A nanobody against a Nocardioides fructose PTS component

The binder covers a largely nonpolar helical surface and its neighbouring loops on the PTS system fructose-specific IIC component from Nocardioides. The sequence shown may be one domain of that protein. Every structure and outcome here is computed, not measured.

Target: MTSSPAPFTTADLVTLDHPGGQDARDVVASLAARLTDAGRVSDAEAFVEAVMVREALESTVLPGGLALPHARSAAVDTLSVAVARLAAPVSFHDDKPDVDVVLLIAAPEEDPSSYLALLAKIAGACVRTSFRTELRGAGSADEAAGLVTGAIGRI

Starting nanobody: QVQLQESGGGLVQAGDSLRLSCAASGRDLEDFAMGWFRQAPGKEREFVAASLGIALYADSVKGRFTISRNNAKNTVYLQMNSLKPEDTAVYYCVAGDNDKGFNILDESKYDYWGQGTQVTVSS

Predicted complex (target, then binder):
Amino acid sequence: MTSSPAPFTTADLVTLDHPGGQDARDVVASLAARLTDAGRVSDAEAFVEAVMVREALESTVLPGGLALPHARSAAVDTLSVAVARLAAPVSFHDDKPDVDVVLLIAAPEEDPSSYLALLAKIAGACVRTSFRTELRGAGSADEAAGLVTGAIGRI
Amino acid sequence: QVQLQESGGGLVQAGDSLRLSCAASGRDLEDFAMGWFRQAPGKEREFVAASLGIALYADSVKGRFTISRNNAKNTVYLQMNSLKPEDTAVYYCVAGDNDKGFNILDESKYDYWGQGTQVTVSS
Repeated sequence: MTSSPAPFTTADLVTLDHPGGQDARDVVASLAARLTDAGRVSDAEAFVEAVMVREALESTVLPGGLALPHARSAAVDTLSVAVARLAAPVSFHDDKPDVDVVLLIAAPEEDPSSYLALLAKIAGACVRTSFRTELRGAGSADEAAGLVTGAIGRI
Repeated sequence: QVQLQESGGGLVQAGDSLRLSCAASGRDLEDFAMGWFRQAPGKEREFVAASLGIALYADSVKGRFTISRNNAKNTVYLQMNSLKPEDTAVYYCVAGDNDKGFNILDESKYDYWGQGTQVTVSS
């Protein structure tokens, strides 16, 4: 108990029964609003636009129905991860699986190395079937946040 | 055991494109983080790109380079567009076990390394 994980995510940034939306932008906008309410993002619209530009360049949809939308943006104050488990799957791209778990990564412009390291750790966790199963089976936002922070800190 | 063999390097002019290939043997690529490091003369090796469920890039190459893989051919590619003299380096294909929870930026976490292929970009 002498160290705690960096607060990249907290229960306040996790939504386990997220209603989804019509498309990826709806889900990203919803999570960006939570990041803004938590003081992590200063301009939600600018951040959402940066994420959608990045997603359009190259899909972040993974096998197993997860997506990792992300951006480094001047609109972000604190390196953070927001998580949604969607009640109804959402199509991020026509030629990829529908998505029911979203991990939105928000990064400030000033520290590209920490951003790349965090993104790599999250992606590495999400390719493991055991992590996907645990995240989908989490019974609370606290448990889900703990799974995510544990995956980052255990790498 | 995995063996990695790079190909596709050469001498090109600034602004040109090259496509590097990395053929893997011994095991299927599906289970590995695959990536590219490079080492310029007189400099330390640096991360270029990795495929770990999604593609990840160093800032210096983002938007110009694209990593991809073809698991059926057991091959990883690095498409390099808009090449600059600063891209001159030996490029190494790398592979590391997805199950270990490793930092893709840390070269010591990659178990398997190719012999390297030279890319030279003249001004």

Residues are numbered sequentially along each chain, without an antibody scheme. At the start, the binder's CDR2 residues L52, I54 and L56 and CDR3 residues I104 and L105 lie against the target's helix between L116 and G124, with I54 also reaching loop residues T60 and L62. Each design is built on, and compared with, the best design so far. Substitutions are always in the binder.

1. Problem: What does G53→V in CDR2 do? Solution: Predicted affinity is lower. The glycine only grazes the target's L62 and V127, and with valine no reliable complex is modelled. The position may need glycine's small size or backbone freedom.

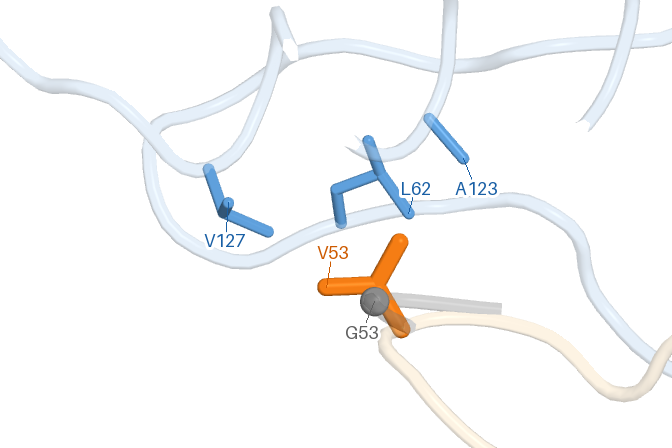
G53→V near target L62, A123 and V127, with the old side chain gray, the new one orange and target residues blue. These views use one predicted model apiece and draw its polar contacts as dashes; some don't hold up in repeat predictions, and the text doesn't count them.

2. Problem: How does L56→Y in CDR2 fare? Solution: It comes out far behind in the prediction. Leucine rests on the target's L119 and A120, whereas tyrosine yields no trustworthy binding mode. A large ring with a hydroxyl probably fits this nonpolar spot poorly.

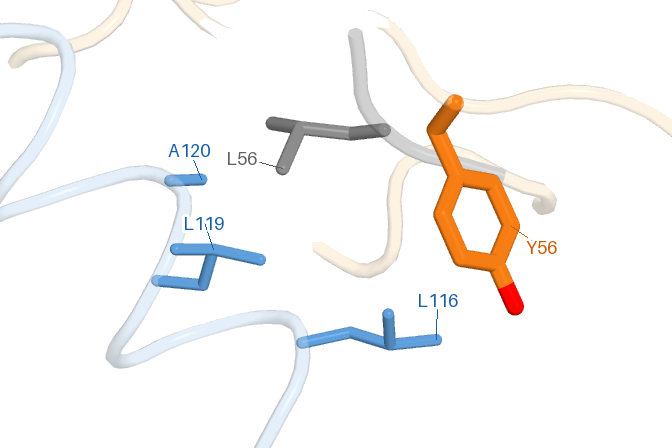
L56→Y with target L116, L119 and A120.

3. Problem: What happens with G53→K? Solution: Predicted affinity is much lower. Glycine's light touch on the target's L62 and V127 gives way to an uncertain placement of the binder. Lysine brings bulk and charge to nonpolar surroundings that likely welcome neither.

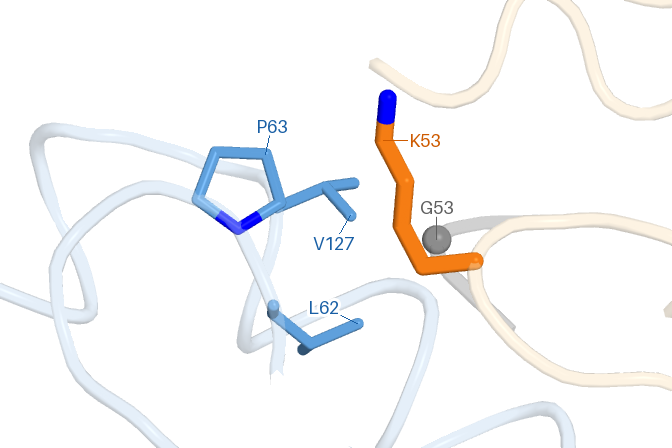
G53→K with target L62, P63 and V127.

4. Problem: What is the effect of Y57→D in CDR2? Solution: The design falls far behind in the prediction. Tyrosine only brushes the target's E58 and L116, yet aspartate leaves no dependable complex. The ring may support the binder's own structure, and the new acid may repel E58.

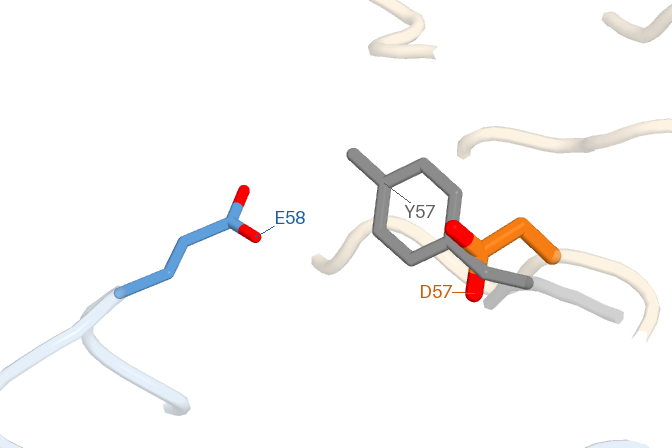
Y57→D with target E58.

5. Problem: How does D99→E in CDR3 compare? Solution: It comes out ahead in the prediction and becomes the best design so far. Aspartate has no lasting target contact, while glutamate lies against the target's R128. One extra methylene seems to give the acid enough reach to meet this basic loop residue.

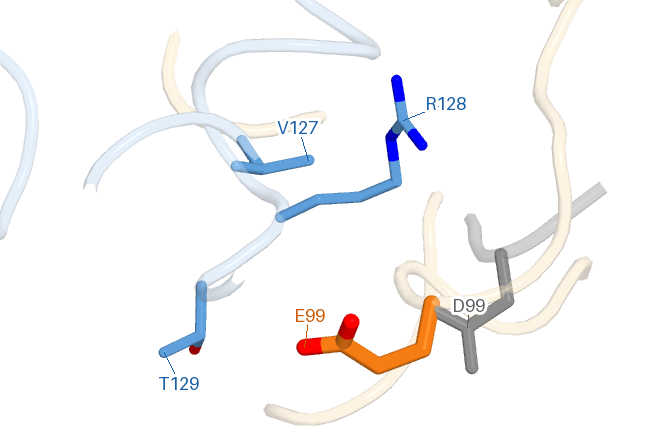
D99→E with target V127, R128 and T129.

6. Problem: What follows from L52→N + G53→K in CDR2? Solution: Predicted affinity is far lower. Before, L52 sits on the target's A123 and G53 skims L62; afterwards the binder has no convincing placement. G53→K already does comparable harm alone, so the asparagine's share is unknown.

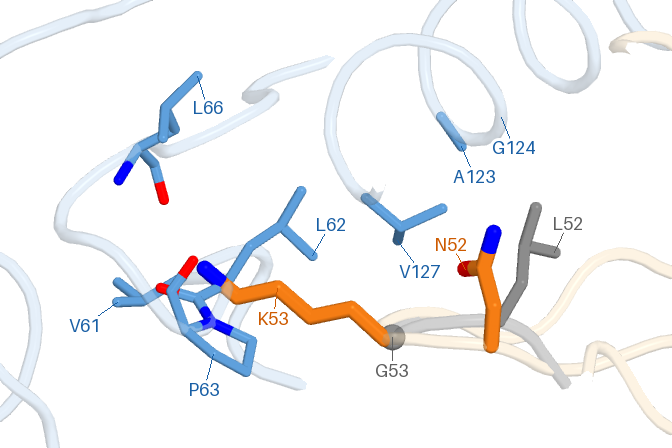
L52→N + G53→K laid onto the earlier design's pose, with target L62, A123, G124 and V127.

7. Problem: What does E99→L do? Solution: This design comes out behind in the prediction. Glutamate lies firmly against the target's R128, but leucine hardly reaches it. A nonpolar side chain of similar size apparently cannot stand in for an acid beside arginine.

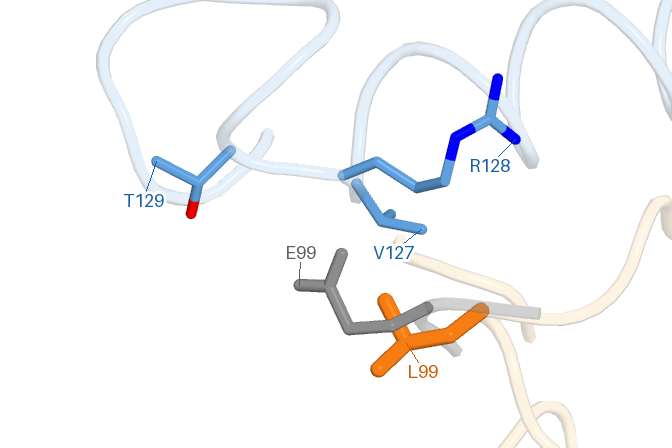
E99→L with target V127, R128 and T129.

8. Problem: How does A55→T in CDR2 fare? Solution: Predicted affinity is higher, and T55 is carried forward with E99. Alanine only grazes the target's E58, whereas threonine presses against it and forms a hydrogen bond, a likely source of the gain. The binder's I104 also picks up the target's G124. The design advances despite losing three binder-to-target contacts: F47 with L116, N103 with K121, and the salt bridge from D59 to R72.

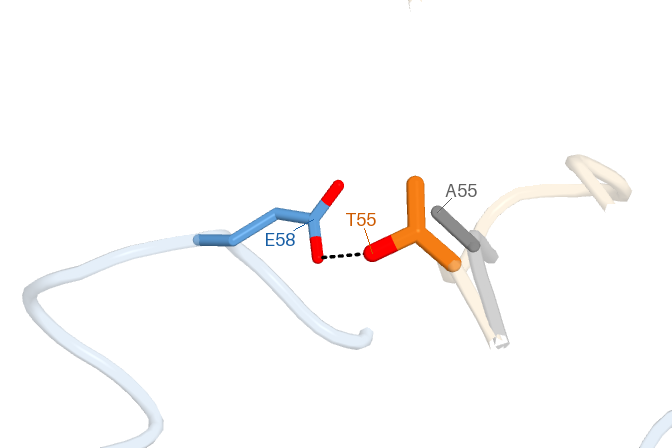
A55→T with target E58.

9. Problem: What comes of N103→D + S108→E in CDR3? Solution: The pair comes out ahead in the prediction, and both are kept. N103 now only brushes the target's K121, while aspartate settles against it and forms a salt bridge. Position 108 has no stable target contact either way. The bridge is a plausible explanation, though neither substitution is tested alone.

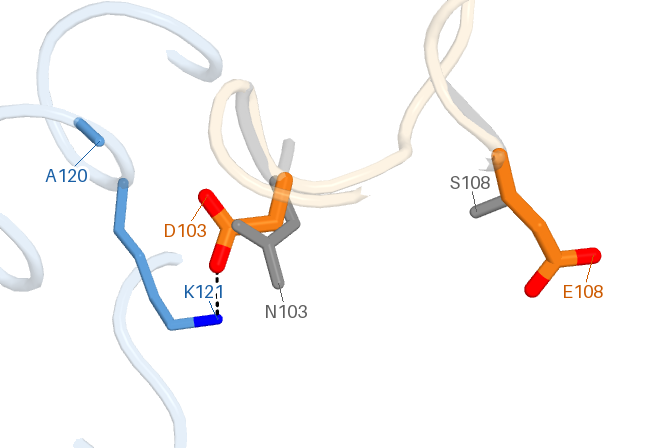
N103→D + S108→E with target A120 and K121.

10. Problem: What about N98→Y + K109→D in CDR3? Solution: Predicted affinity is lower. Tyrosine meets the target's V127 just as asparagine does, and position 109 stays out of steady contact. However, the binder's L52 loses the target's A123, and E99 loses both R128 and a hydrogen bond to the T129 backbone. The ring may displace its neighbours.

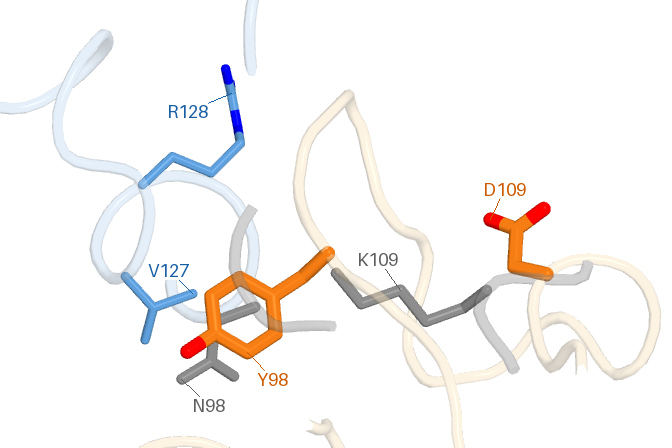
N98→Y + K109→D with target V127 and R128.

11. Problem: How does Y57→S + D103→G compare? Solution: It ends up behind in the prediction. Serine grazes the target's L116 as tyrosine does, but glycine gives up all contact with K121, including the salt bridge. The binder's E99 gains contact with the target's T129. The missing bridge may account for the decline, although serine could contribute.

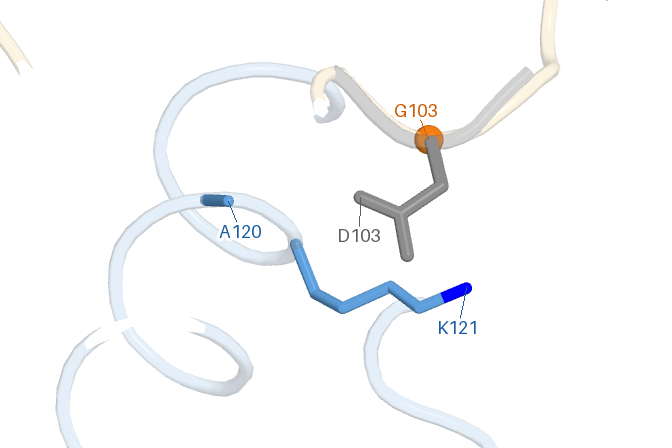
D103→G with target A120 and K121.

12. Problem: What does N98→Y do alone? Solution: Predicted affinity is much lower. Contact with the target's V127 persists, but the binder's L52 again loses A123, and E99 loses R128 and the T129 backbone. Tyrosine is thus enough to cause these losses, perhaps by crowding. The contacts do not explain the milder drop when K109→D accompanies it.

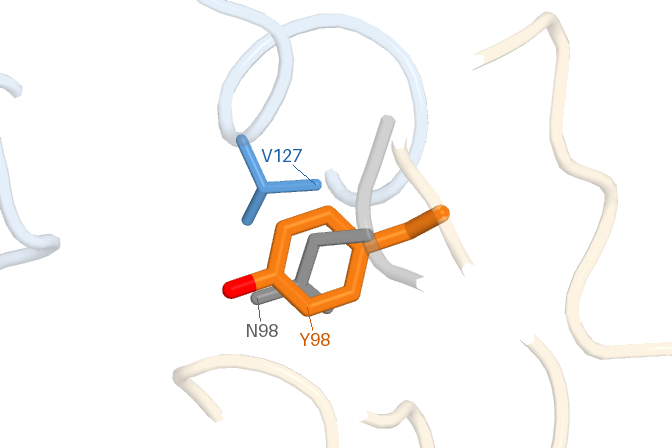
N98→Y with target V127.

13. Problem: What is the effect of I104→V in CDR3? Solution: It comes out about level in the prediction, and I104 stays. Isoleucine covers the target's A120 and G124, while the shorter valine covers only A120. The reach to G124 seems to add little by itself.

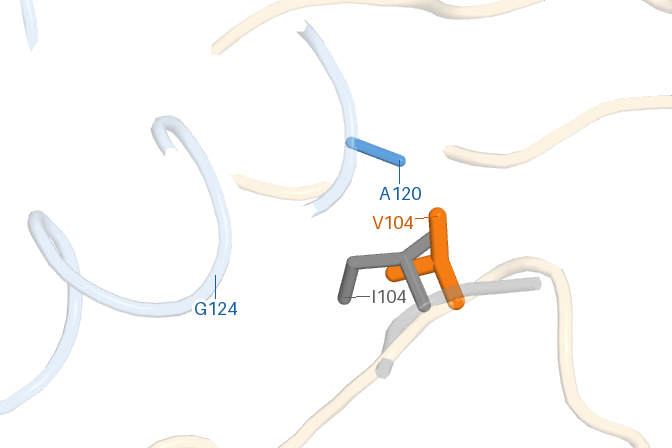
I104→V with target A120 and G124.

14. Problem: How does D28→T + N98→Y, in CDR1 and CDR3, fare? Solution: It lands far behind in the prediction. Position 28 has no steady target contact before or after, and position 98 still meets the target's V127. The binder's E99 loses R128, and I104 loses G124. The result resembles N98→Y alone, with no sign of rescue by threonine.

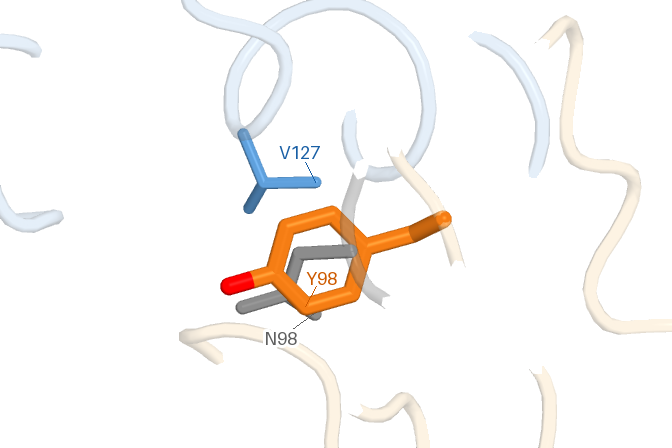
N98→Y with target V127.

15. Problem: What happens with I54→V + D103→N? Solution: Predicted affinity is lower. Isoleucine spans the target's T60, L119 and A123, but valine keeps only T60. Asparagine still lies against the target's K121 but cannot form the salt bridge. Either loss could matter, and this design does not separate them.

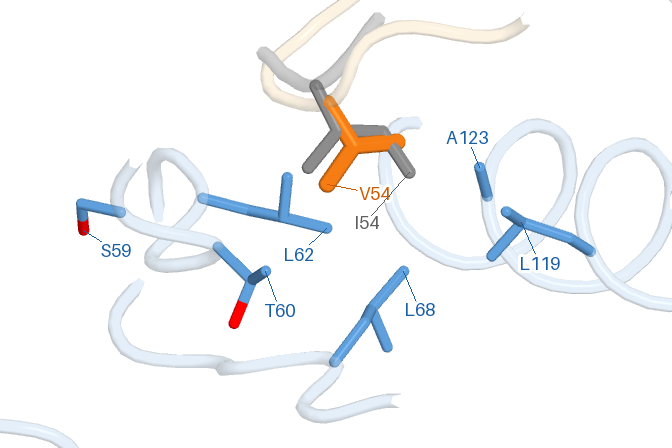
I54→V with target T60, L62, L119 and A123.

16. Problem: What does L52→H do? Solution: The design comes out far behind in the prediction. Leucine rests on the target's A123 and V127, while histidine shifts to G124 and V127. In CDR3, N98 loses the target's V127, E99 loses R128 and I104 loses G124. The rigid, polar ring probably unsettles the neighbouring loop's fit.

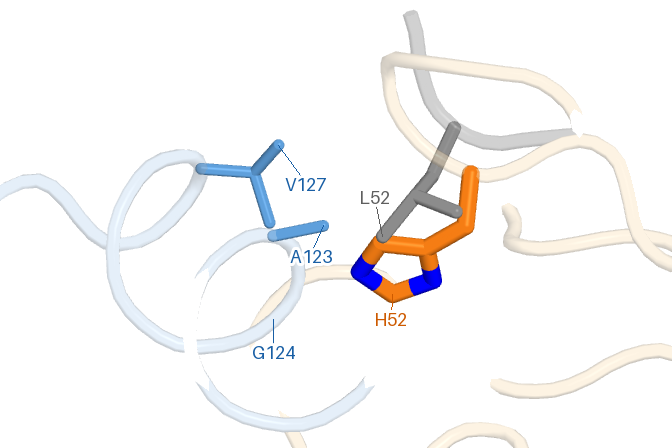
L52→H with target A123, G124 and V127.

17. Problem: What follows from E99→V + D103→G? Solution: Predicted affinity is far lower. E99 lies against the target's R128 and hydrogen-bonds to the T129 backbone and side chain, while D103 pairs with K121. With both acids gone, no reliable complex emerges. This suggests they help anchor CDR3, though their individual shares are unresolved.

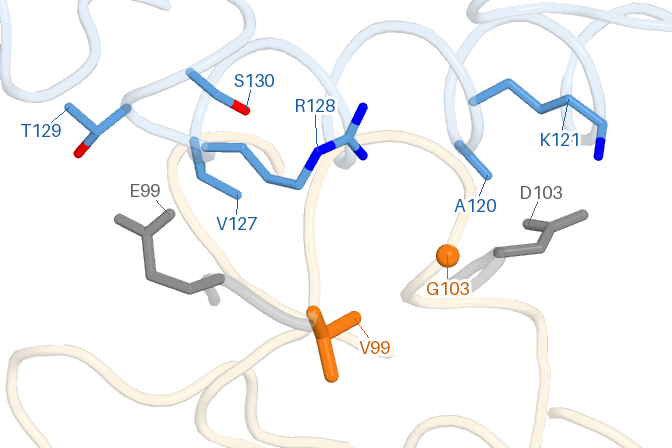
E99→V + D103→G laid onto the earlier design's pose, with target K121, R128 and T129.

18. Problem: How does G53→K fare on the present best design? Solution: It comes out far behind in the prediction. Glycine skims the target's S59, V61 and L62. Lysine is modelled against L62 and P63, but the binder's I54 loses the target's L119. Making room for a side chain here seems to cost the neighbouring fit.

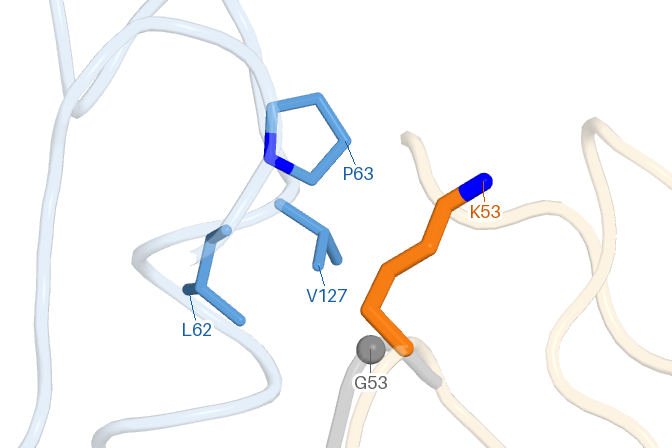
G53→K with target L62, P63 and V127.

The best design overall is design 9, carrying A55→T + D99→E + N103→D + S108→E. Its predicted affinity is much higher than that of the start, and its interface is modelled with confidence.

Final nanobody: QVQLQESGGGLVQAGDSLRLSCAASGRDLEDFAMGWFRQAPGKEREFVAASLGITLYADSVKGRFTISRNNAKNTVYLQMNSLKPEDTAVYYCVAGDNEKGFDILDEEKYDYWGQGTQVTVSS

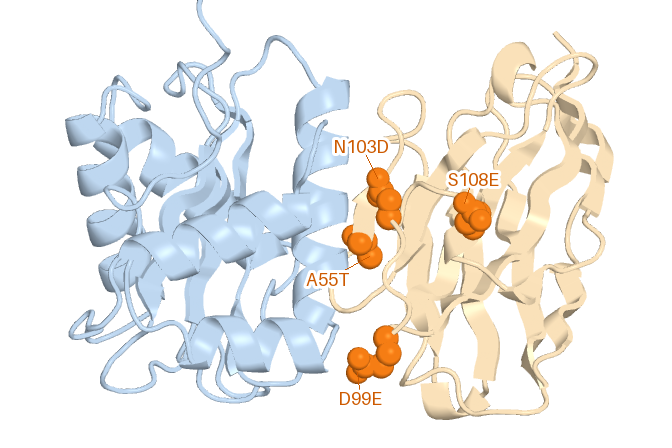
The whole final complex, with the target pale blue, the binder pale orange and side chains that differ from the start as orange spheres.

For this target, the predictions favor an aliphatic core with polar partners at its rim. The binder's L52 covers the target's A123 and V127, I54 links T60 with L119 and A123, and L56 and L105 cover L116 and A120. Position 104 takes isoleucine or valine over A120. At the rim, the predictions favor threonine at 55 to hydrogen-bond with the target's E58, and glutamate at 99 to reach R128 and T129. Aspartate at 103 pairs with the target's K121, although its benefit is seen only alongside other changes.

They also favor keeping glycine at 53 and asparagine at 98. The changes to avoid are added bulk at 53, the rings tried at 52, 56 and 98, aspartate at 57, and replacing the acids at 99 and 103 with uncharged residues.